# A helical minibinder against a cupin domain

The target is a cupin type-2 domain-containing protein from the Terrabacteria group, and the sequence used may be one domain of it. Its binding site combined strands and loops with a small helical patch near the C-terminus.

Target sequence: MFVGKGEPTPVEMIPGIFRKTMSTTAGMMLCEMTLRSGTHVPAHSHPHEQIGYVVSGSLRLRIGSEERRLDPGDAYGIPGGVEHEAWAEADTVLVEVFHPQREDYR

Starting minibinder, 86 residues: DPEVDALSEEQAAEVIREVLPFLKRMGRHDSYALLLFKYVRHEFEGGVSAKEILRGVRRSLRTAPGELRREGMRFVNRLVRERRAR

Predicted starting complex, target first:
Amino acid sequence: MFVGKGEPTPVEMIPGIFRKTMSTTAGMMLCEMTLRSGTHVPAHSHPHEQIGYVVSGSLRLRIGSEERRLDPGDAYGIPGGVEHEAWAEADTVLVEVFHPQREDYR
Amino acid sequence: DPEVDALSEEQAAEVIREVLPFLKRMGRHDSYALLLFKYVRHEFEGGVSAKEILRGVRRSLRTAPGELRREGMRFVNRLVRERRAR
């Protein structure tokens, strides 16, 4: 199944942070995240493991007790149940994949 | 957002004080609501303009899926309208 970039409806999950659920299979979900500069994703956790890739911008990401600044081309992995928190230091675009799929994001 | 623009900062703060427990209740079974609750609490406690917070909340609820969109928008719109009424 193919999904054009204009087909998914963006959700502004919190002010300035947008999610597009691009593609979903039985076991995986791919999302595009757009974060406006200066936004903060509060600390949270979920059972789904997730991996991500920074397409553009600058993301400061804490995974558990470890924190790093990520630039375009960098990637990250968050095991299920691990608390994470993020800050967009510029207008940022990410691609993220969840396993299993996040039904709340469908 | 003309509806929020018409409110004073204090009126918007009154709305936020009622929005917080609503989002907390919804957040017990809706992950979007929980994340939004944490955002609003953090910004409001941090002294961010209540009108700015409320503008953002309305944008987020408008694009939310399912019950959060319908119930959240109904709840917030009623509060805003009640504060604007004489």

The target offered a nonpolar patch at Ile14, Pro15 and Pro42, along with charged side chains at Glu12, Arg19 and Asp104. The binder met this surface with helices 3 and 4. All structures and binding outcomes described here were computed, and none was measured. Each trial was built on and compared with the baseline, the best design up to that point, and changes were carried forward only where stated.

## Helix 3 and the target's Ile14, Pro15 and Pro42

Trial 1 combined Y39M in helix 3 with T63E in helix 4, and predicted affinity fell sharply. Binder Tyr39 had rested against target Ile14 and Pro15, while binder Thr63 had touched target Val11 and hydrogen-bonded to the backbone of target Glu12. The variant could not be placed reliably on the target. Losing the ring or adding an acid near Glu12 could each have been responsible.

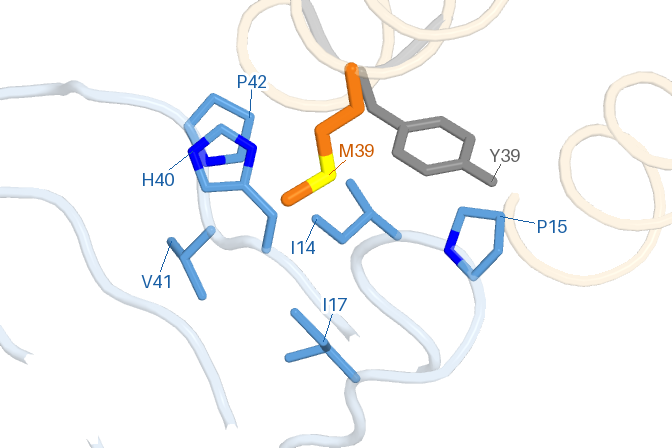
Y39M near target Ile14, Pro15 and Pro42, with the variant laid onto the earlier design's pose and the old side chain in gray, the new one in orange and target residues in blue. Here and below, any dashes link polar atoms that lie close in one sampled model; some don't hold up in repeat predictions, and the text doesn't count them.

In trial 2, L35A gave a predicted loss. Binder Leu35, on helix 3, had lain against both Ile14 and Pro42 of the target, whereas alanine only grazed Ile14. A methyl group was probably too short to cover this nonpolar surface.

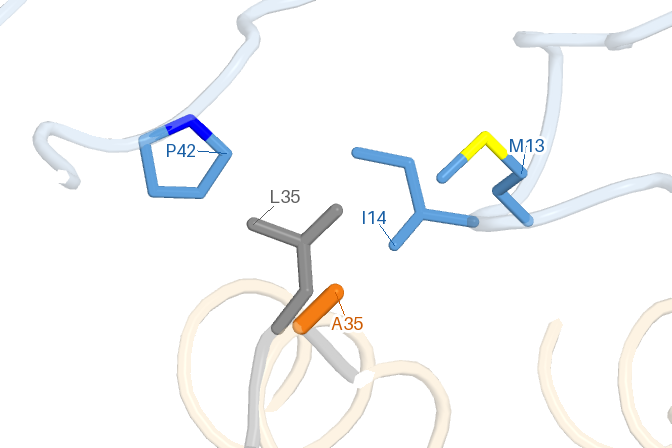
L35A beside target Met13, Ile14 and Pro42.

K38R, in trial 3, was disfavored by the calculation. Like the lysine it replaced on helix 3, arginine leaned on target Pro42 and hydrogen-bonded to the backbone of target Ala43. Charge and contacts were preserved, so they do not explain the result.

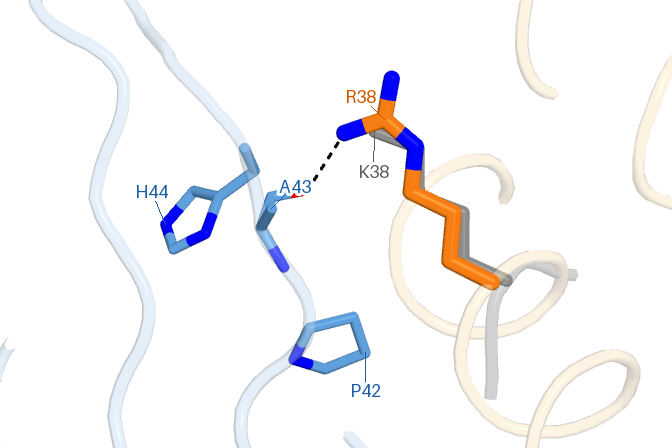
K38R with target Pro42, Ala43 and His44.

Trial 4 paired L35V with Y39F, and the variant was expected to be a much weaker binder. The original side chains had together covered target Ile14, Pro15 and Pro42, and no dependable pose emerged for their replacements. Valine shortened one side chain and phenylalanine removed a hydroxyl from the other, but their effects could not be separated.

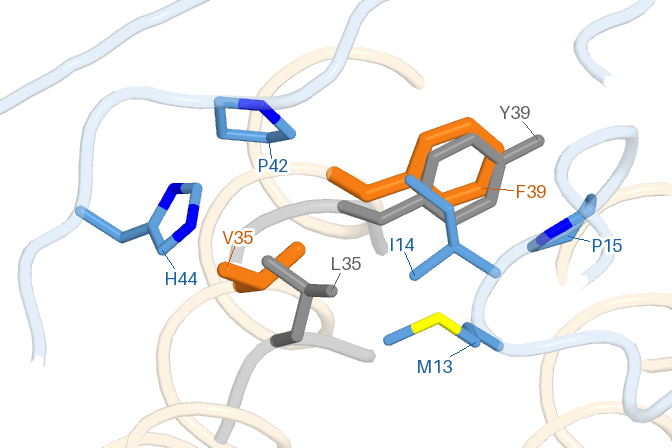
L35V and Y39F near target Ile14, Pro15 and Pro42.

Y39F and R59E together produced a large predicted loss in trial 5. Binder Arg59, on helix 4, had formed a salt bridge with target Glu12, so a glutamate there would plausibly be repelled. The variant's placement was too uncertain to confirm this, or to show whether phenylalanine kept the tyrosine's hold on target Ile14 and Pro15.

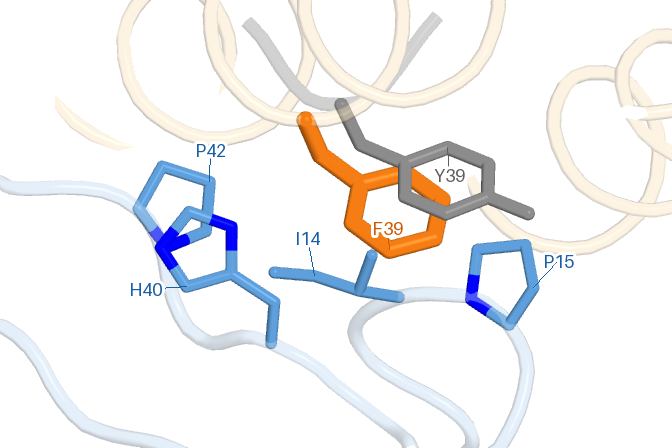
Y39F with target Ile14, Pro15, His40 and Pro42.

## The flanks of the helix 3 contact, and helix 5

Trial 6 introduced Y32F and H42R, both on helix 3, and predicted affinity rose. Binder Tyr32 had hydrogen-bonded to target Arg19 and the Asp104 backbone while lying against Asp104 and Tyr105. Phenylalanine, lacking the hydroxyl, settled instead against the nonpolar target residues Val11 and Met13. Binder Arg42 lay against target His40, which the shorter histidine had scarcely reached. Either new contact might have helped, and both changes entered the baseline.

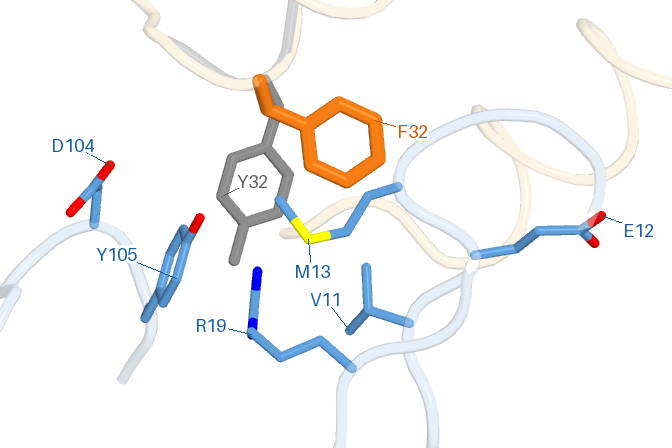
Y32F among target Val11, Met13, Arg19, Asp104 and Tyr105.

With M73Q in trial 7, predicted affinity was essentially unchanged. Neither methionine nor glutamine at this helix 5 position made lasting contact with the target, which probably explains the indifference. The baseline kept Met73.

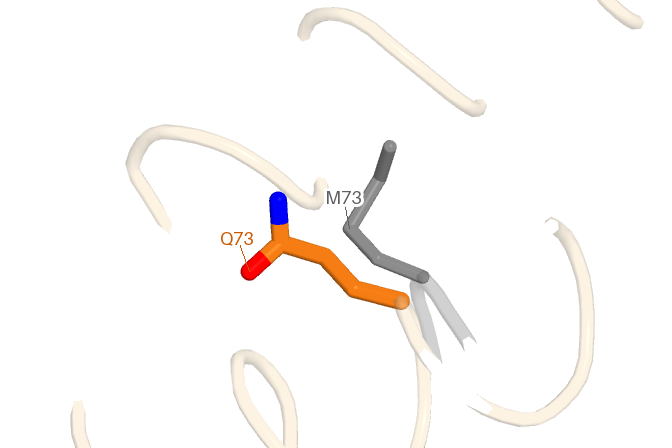
M73Q, with no target residue close enough to be drawn.

## Helix 4 and the target's Glu12 to Pro15 stretch

The calculation disfavored R59G in trial 8. Binder Arg59 had lain along target Glu12 and formed a salt bridge with it, though it also sat near the like charge of target Arg36. Glycine hardly reached Glu12. The salt bridge apparently outweighed that repulsion, and glycine may also have loosened the helix. A new contact between binder Phe32 and target Glu12 did not make up the difference.

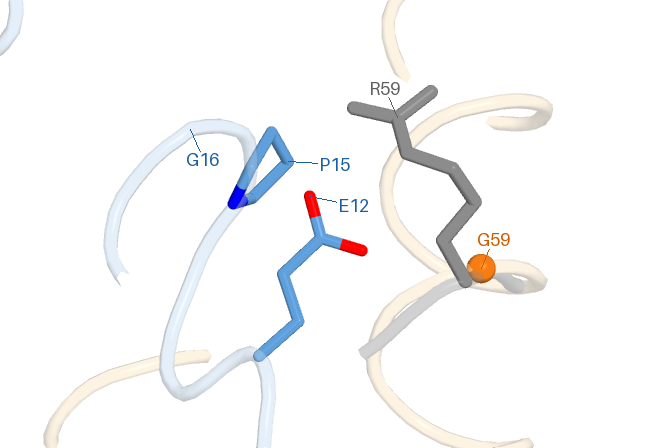
R59G near target Glu12, Pro15 and Gly16.

Trial 9 made the change S60L, and predicted affinity fell steeply. Binder Ser60, on helix 4, had hydrogen-bonded to the backbone of target Glu12. Leucine traded that bond for contact with target Glu12, Ile14 and Pro15, while binder Leu36 came off Ile14 and binder Arg59 no longer lay along Glu12. The larger side chain may have crowded its neighbors.

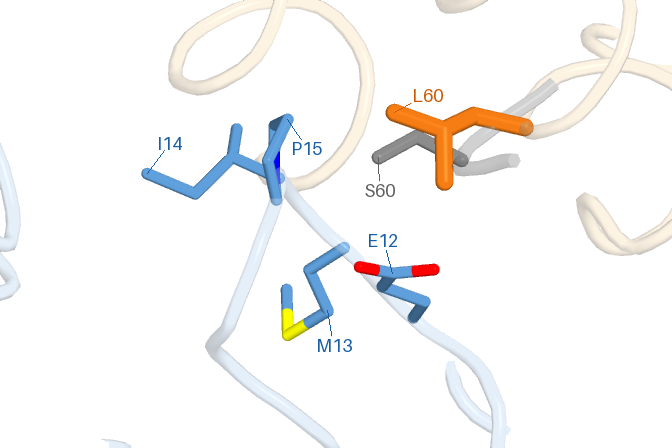
S60L against target Glu12, Met13, Ile14 and Pro15.

S60V with M73R brought a predicted gain in trial 10. Valine also gave up the serine's hydrogen bond, but it touched the whole target stretch of Glu12, Met13, Ile14 and Pro15, and binder Arg59 stayed against Glu12. Binder Leu36 again lost its packing against Ile14, so that loss alone could not account for trial 9. Binder Arg73 had no persistent target contact. A compact nonpolar fit at position 60 is therefore the likelier cause, although valine was not tested alone. Both changes were carried forward.

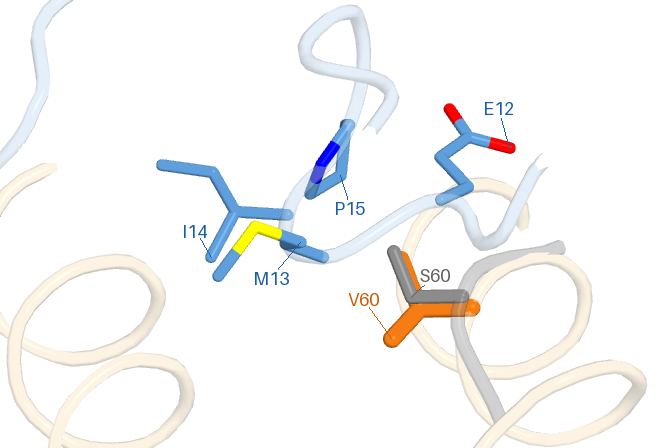
S60V against target Glu12, Met13, Ile14 and Pro15.

In trial 11, L36W plus R59Y was strongly disfavored by the calculation. Binder Leu36, on helix 3, had been only lightly in touch with target Ile14 and Pro15, and binder Arg59 had been paired with target Glu12. No trustworthy pose was found for the variant. Tryptophan may have been too bulky, and tyrosine could not supply a salt bridge.

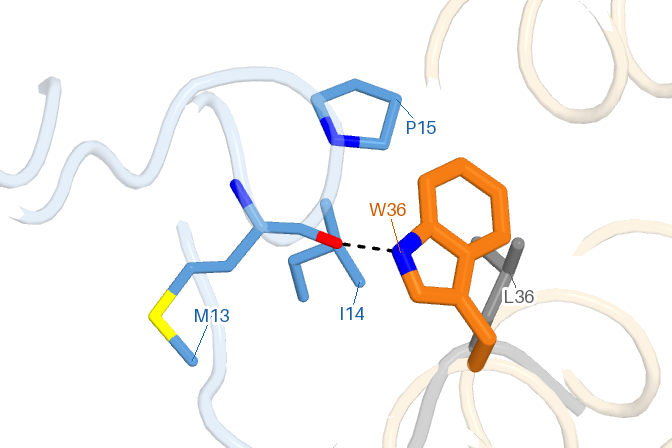
L36W near target Met13, Ile14 and Pro15.

Trial 12 combined R42K with T63A, giving a design expected to be a weaker binder. Binder Lys42 reproduced the hydrogen bond and packing that arginine made with target His40 in this baseline. Binder Ala63 lost the threonine's hydrogen bond to the target Glu12 backbone and only brushed Val11 and Glu12. This suggests that the missing hydroxyl mattered, without excluding a cost from lysine.

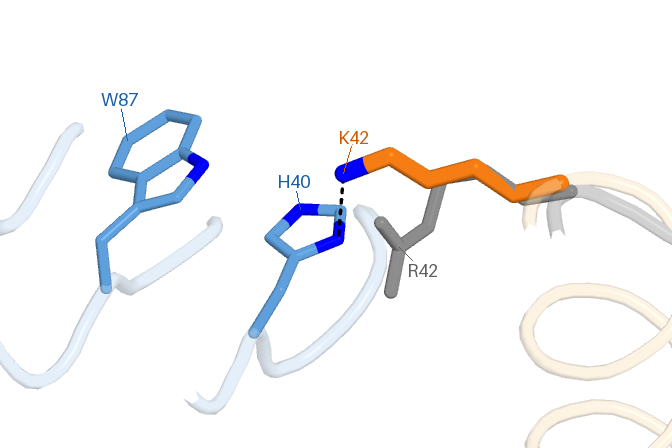
R42K with target His40 and Trp87.

## The target-facing side of helix 3 and its neighbors

Predicted affinity fell with L35I in trial 13. Binder Leu35 had spanned target Ile14 and Pro42, whereas isoleucine shifted to Pro42 and His44. Binder Ser31 gained a hydrogen bond to target Arg102, and binder Leu36 regained Ile14, but these did not compensate. Leucine and isoleucine are the same size, so shape and the reach to Ile14 seem to have counted.

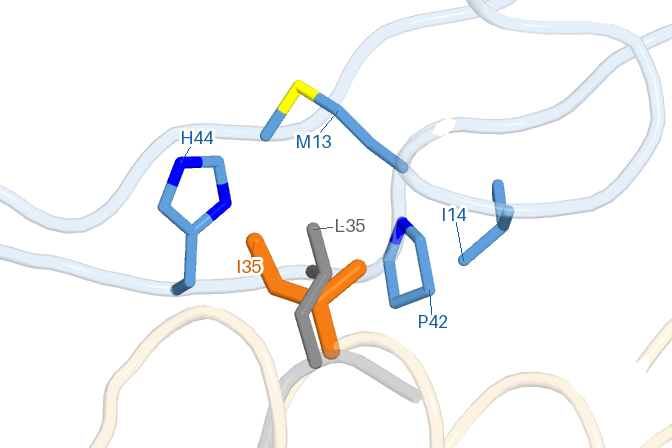
L35I among target Met13, Ile14, Pro42 and His44.

Trial 14, L35G with P65D, resulted in a large predicted loss. Glycine kept only faint contact with target Ile14 and Pro42, and binder Phe32 came away from target Val11. Binder position 65, in a loop, merely skimmed target Asp104 as either residue. Removing the leucine was the more likely cause, in keeping with trial 2, though the loop change may have contributed.

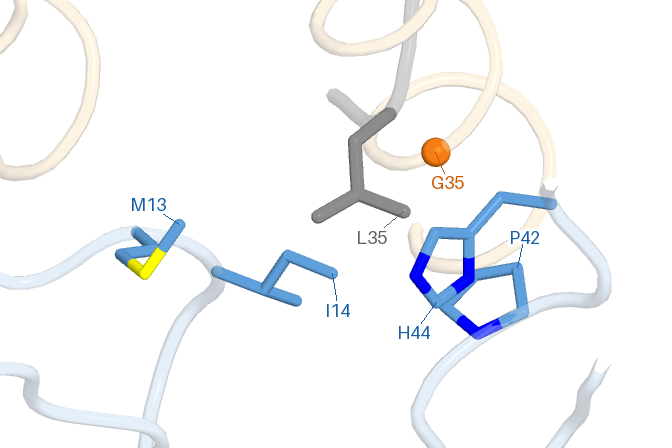
L35G with target Met13, Ile14, Pro42 and His44.

F32D, the single change in trial 15, resulted in a large predicted gain. Binder Phe32 had rested on target Val11 and Met13, whereas aspartate formed a salt bridge with target Arg19. Elsewhere, binder Leu36 returned to target Ile14, and binder Arg42 gained a salt bridge with target Glu85. Pairing with the charge of Arg19 apparently suited this position better than either aromatic ring had, and may have helped seat the rest of helix 3. This design became the baseline.

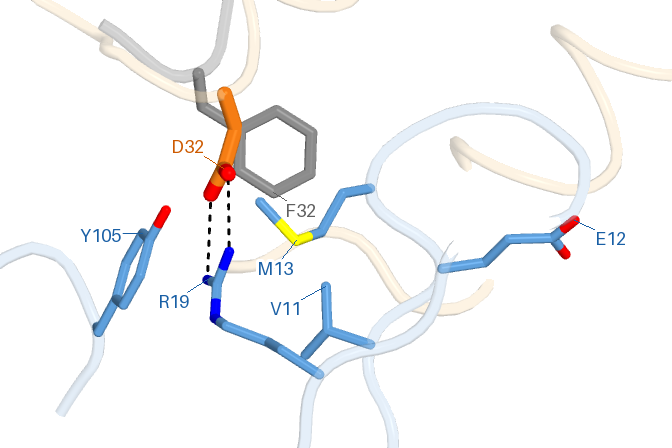
F32D near target Val11, Met13 and Arg19.

Trial 16 joined Y39M to V60M, and the calculation heavily disfavored the pair. Binder Met39 kept target Pro15 but lost Ile14, and binder Met60 kept target Glu12 and Pro15 but lost Met13 and Ile14. Binder Leu35 also left target Ile14 and Pro42, and binder Arg59 no longer lay along Glu12. New contacts from binder Asp32 to target Met13 and from binder Leu36 to target Pro15 did not offset this. The flexible methionines seem to have matched the patch less well than the ring and compact branch they replaced.

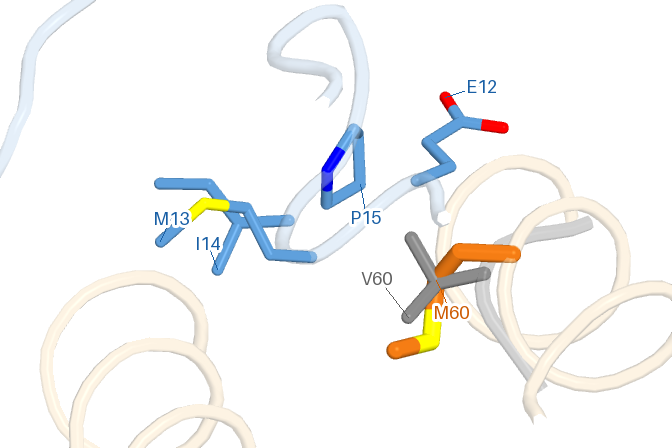
V60M beside target Glu12, Met13, Ile14 and Pro15.

After S31V in trial 17, the design was expected to be a weaker binder. Binder Ser31, on helix 3, had hydrogen-bonded to target Asp104. Valine, with no hydroxyl, made only glancing contact with target His44, Ser45 and Arg102. Binder Leu35 lost target Ile14, and binder Arg42 lost its salt bridge to target Glu85, suggesting that the serine had helped position the helix.

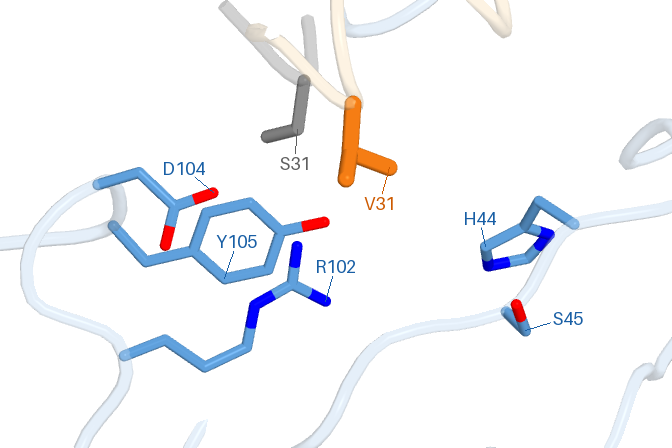
S31V near target His44, Ser45, Arg102 and Asp104.

Trial 18 combined L36R with Y39F, and predicted affinity fell by a wide margin. Where binder Leu36 had simply touched target Ile14, arginine lay against Met13 and Ile14 and hydrogen-bonded to the target backbone at Glu12 and Met13. Binder Phe39 kept the tyrosine's contacts. However, binder Leu35 lost target Ile14 and Pro42, binder Arg59 stopped lying along Glu12, and binder Arg69 came near the like charge of target Arg19. Accommodating the new arginine may have displaced more useful contacts, though Y39F could share the blame.

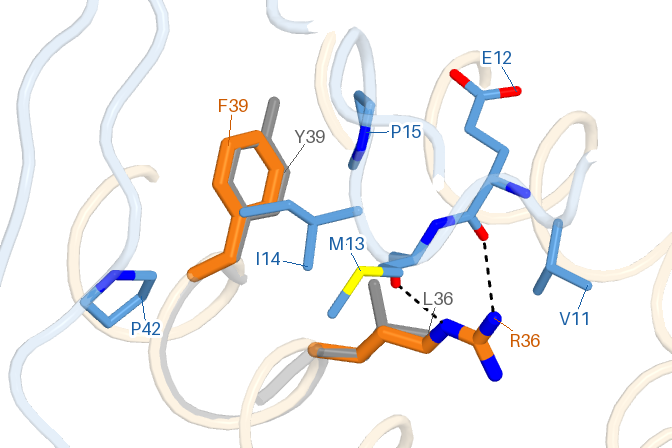
L36R and Y39F with target Glu12, Met13, Ile14, Pro15 and Pro42.

## The interface as a whole

The best design was the one from trial 15. It differed from the start by Y32D, H42R, S60V and M73R, had a confidently predicted interface, and was expected to be a much stronger binder.

Final sequence: DPEVDALSEEQAAEVIREVLPFLKRMGRHDSDALLLFKYVRREFEGGVSAKEILRGVRRVLRTAPGELRREGRRFVNRLVRERRAR

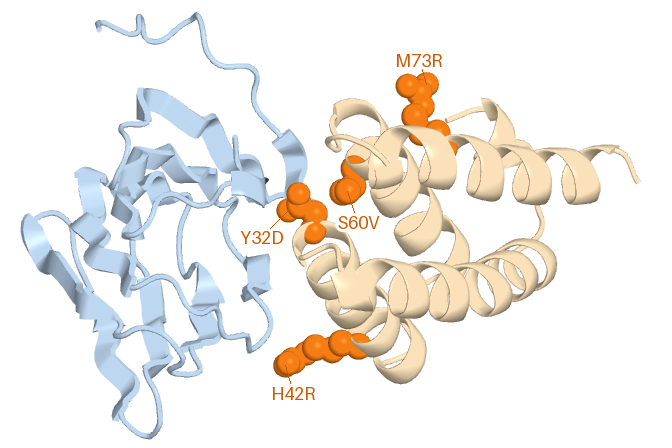
The whole final complex, with the target in pale blue, the binder in pale orange and the side chains that differ from the start as orange spheres.

The predictions favored close-fitting nonpolar cover over target Ile14, Pro15 and Pro42, supplied by binder Leu35, Leu36, Tyr39 and Val60. The evidence was clearest for leucine at 35, where even isoleucine was disfavored. Position 60 appeared to suit a small branched side chain. Every variant that replaced Tyr39 or Leu36 showed a large predicted loss, but each carried a second change.

Around that patch, the predictions favored complementary charges: binder Asp32 with target Arg19, binder Arg59 with target Glu12 and, less certainly, binder Arg42 with target Glu85 beside His40. They also favored keeping binder Lys38 at target Pro42 and Ala43, and small hydroxyl side chains at binder 31 and probably 63, for target Asp104 and the Glu12 backbone respectively. They argued against shortening Leu35, removing the positive charge at 59, or adding bulk at 36 and 60, where new local contacts tended to come at the expense of established ones.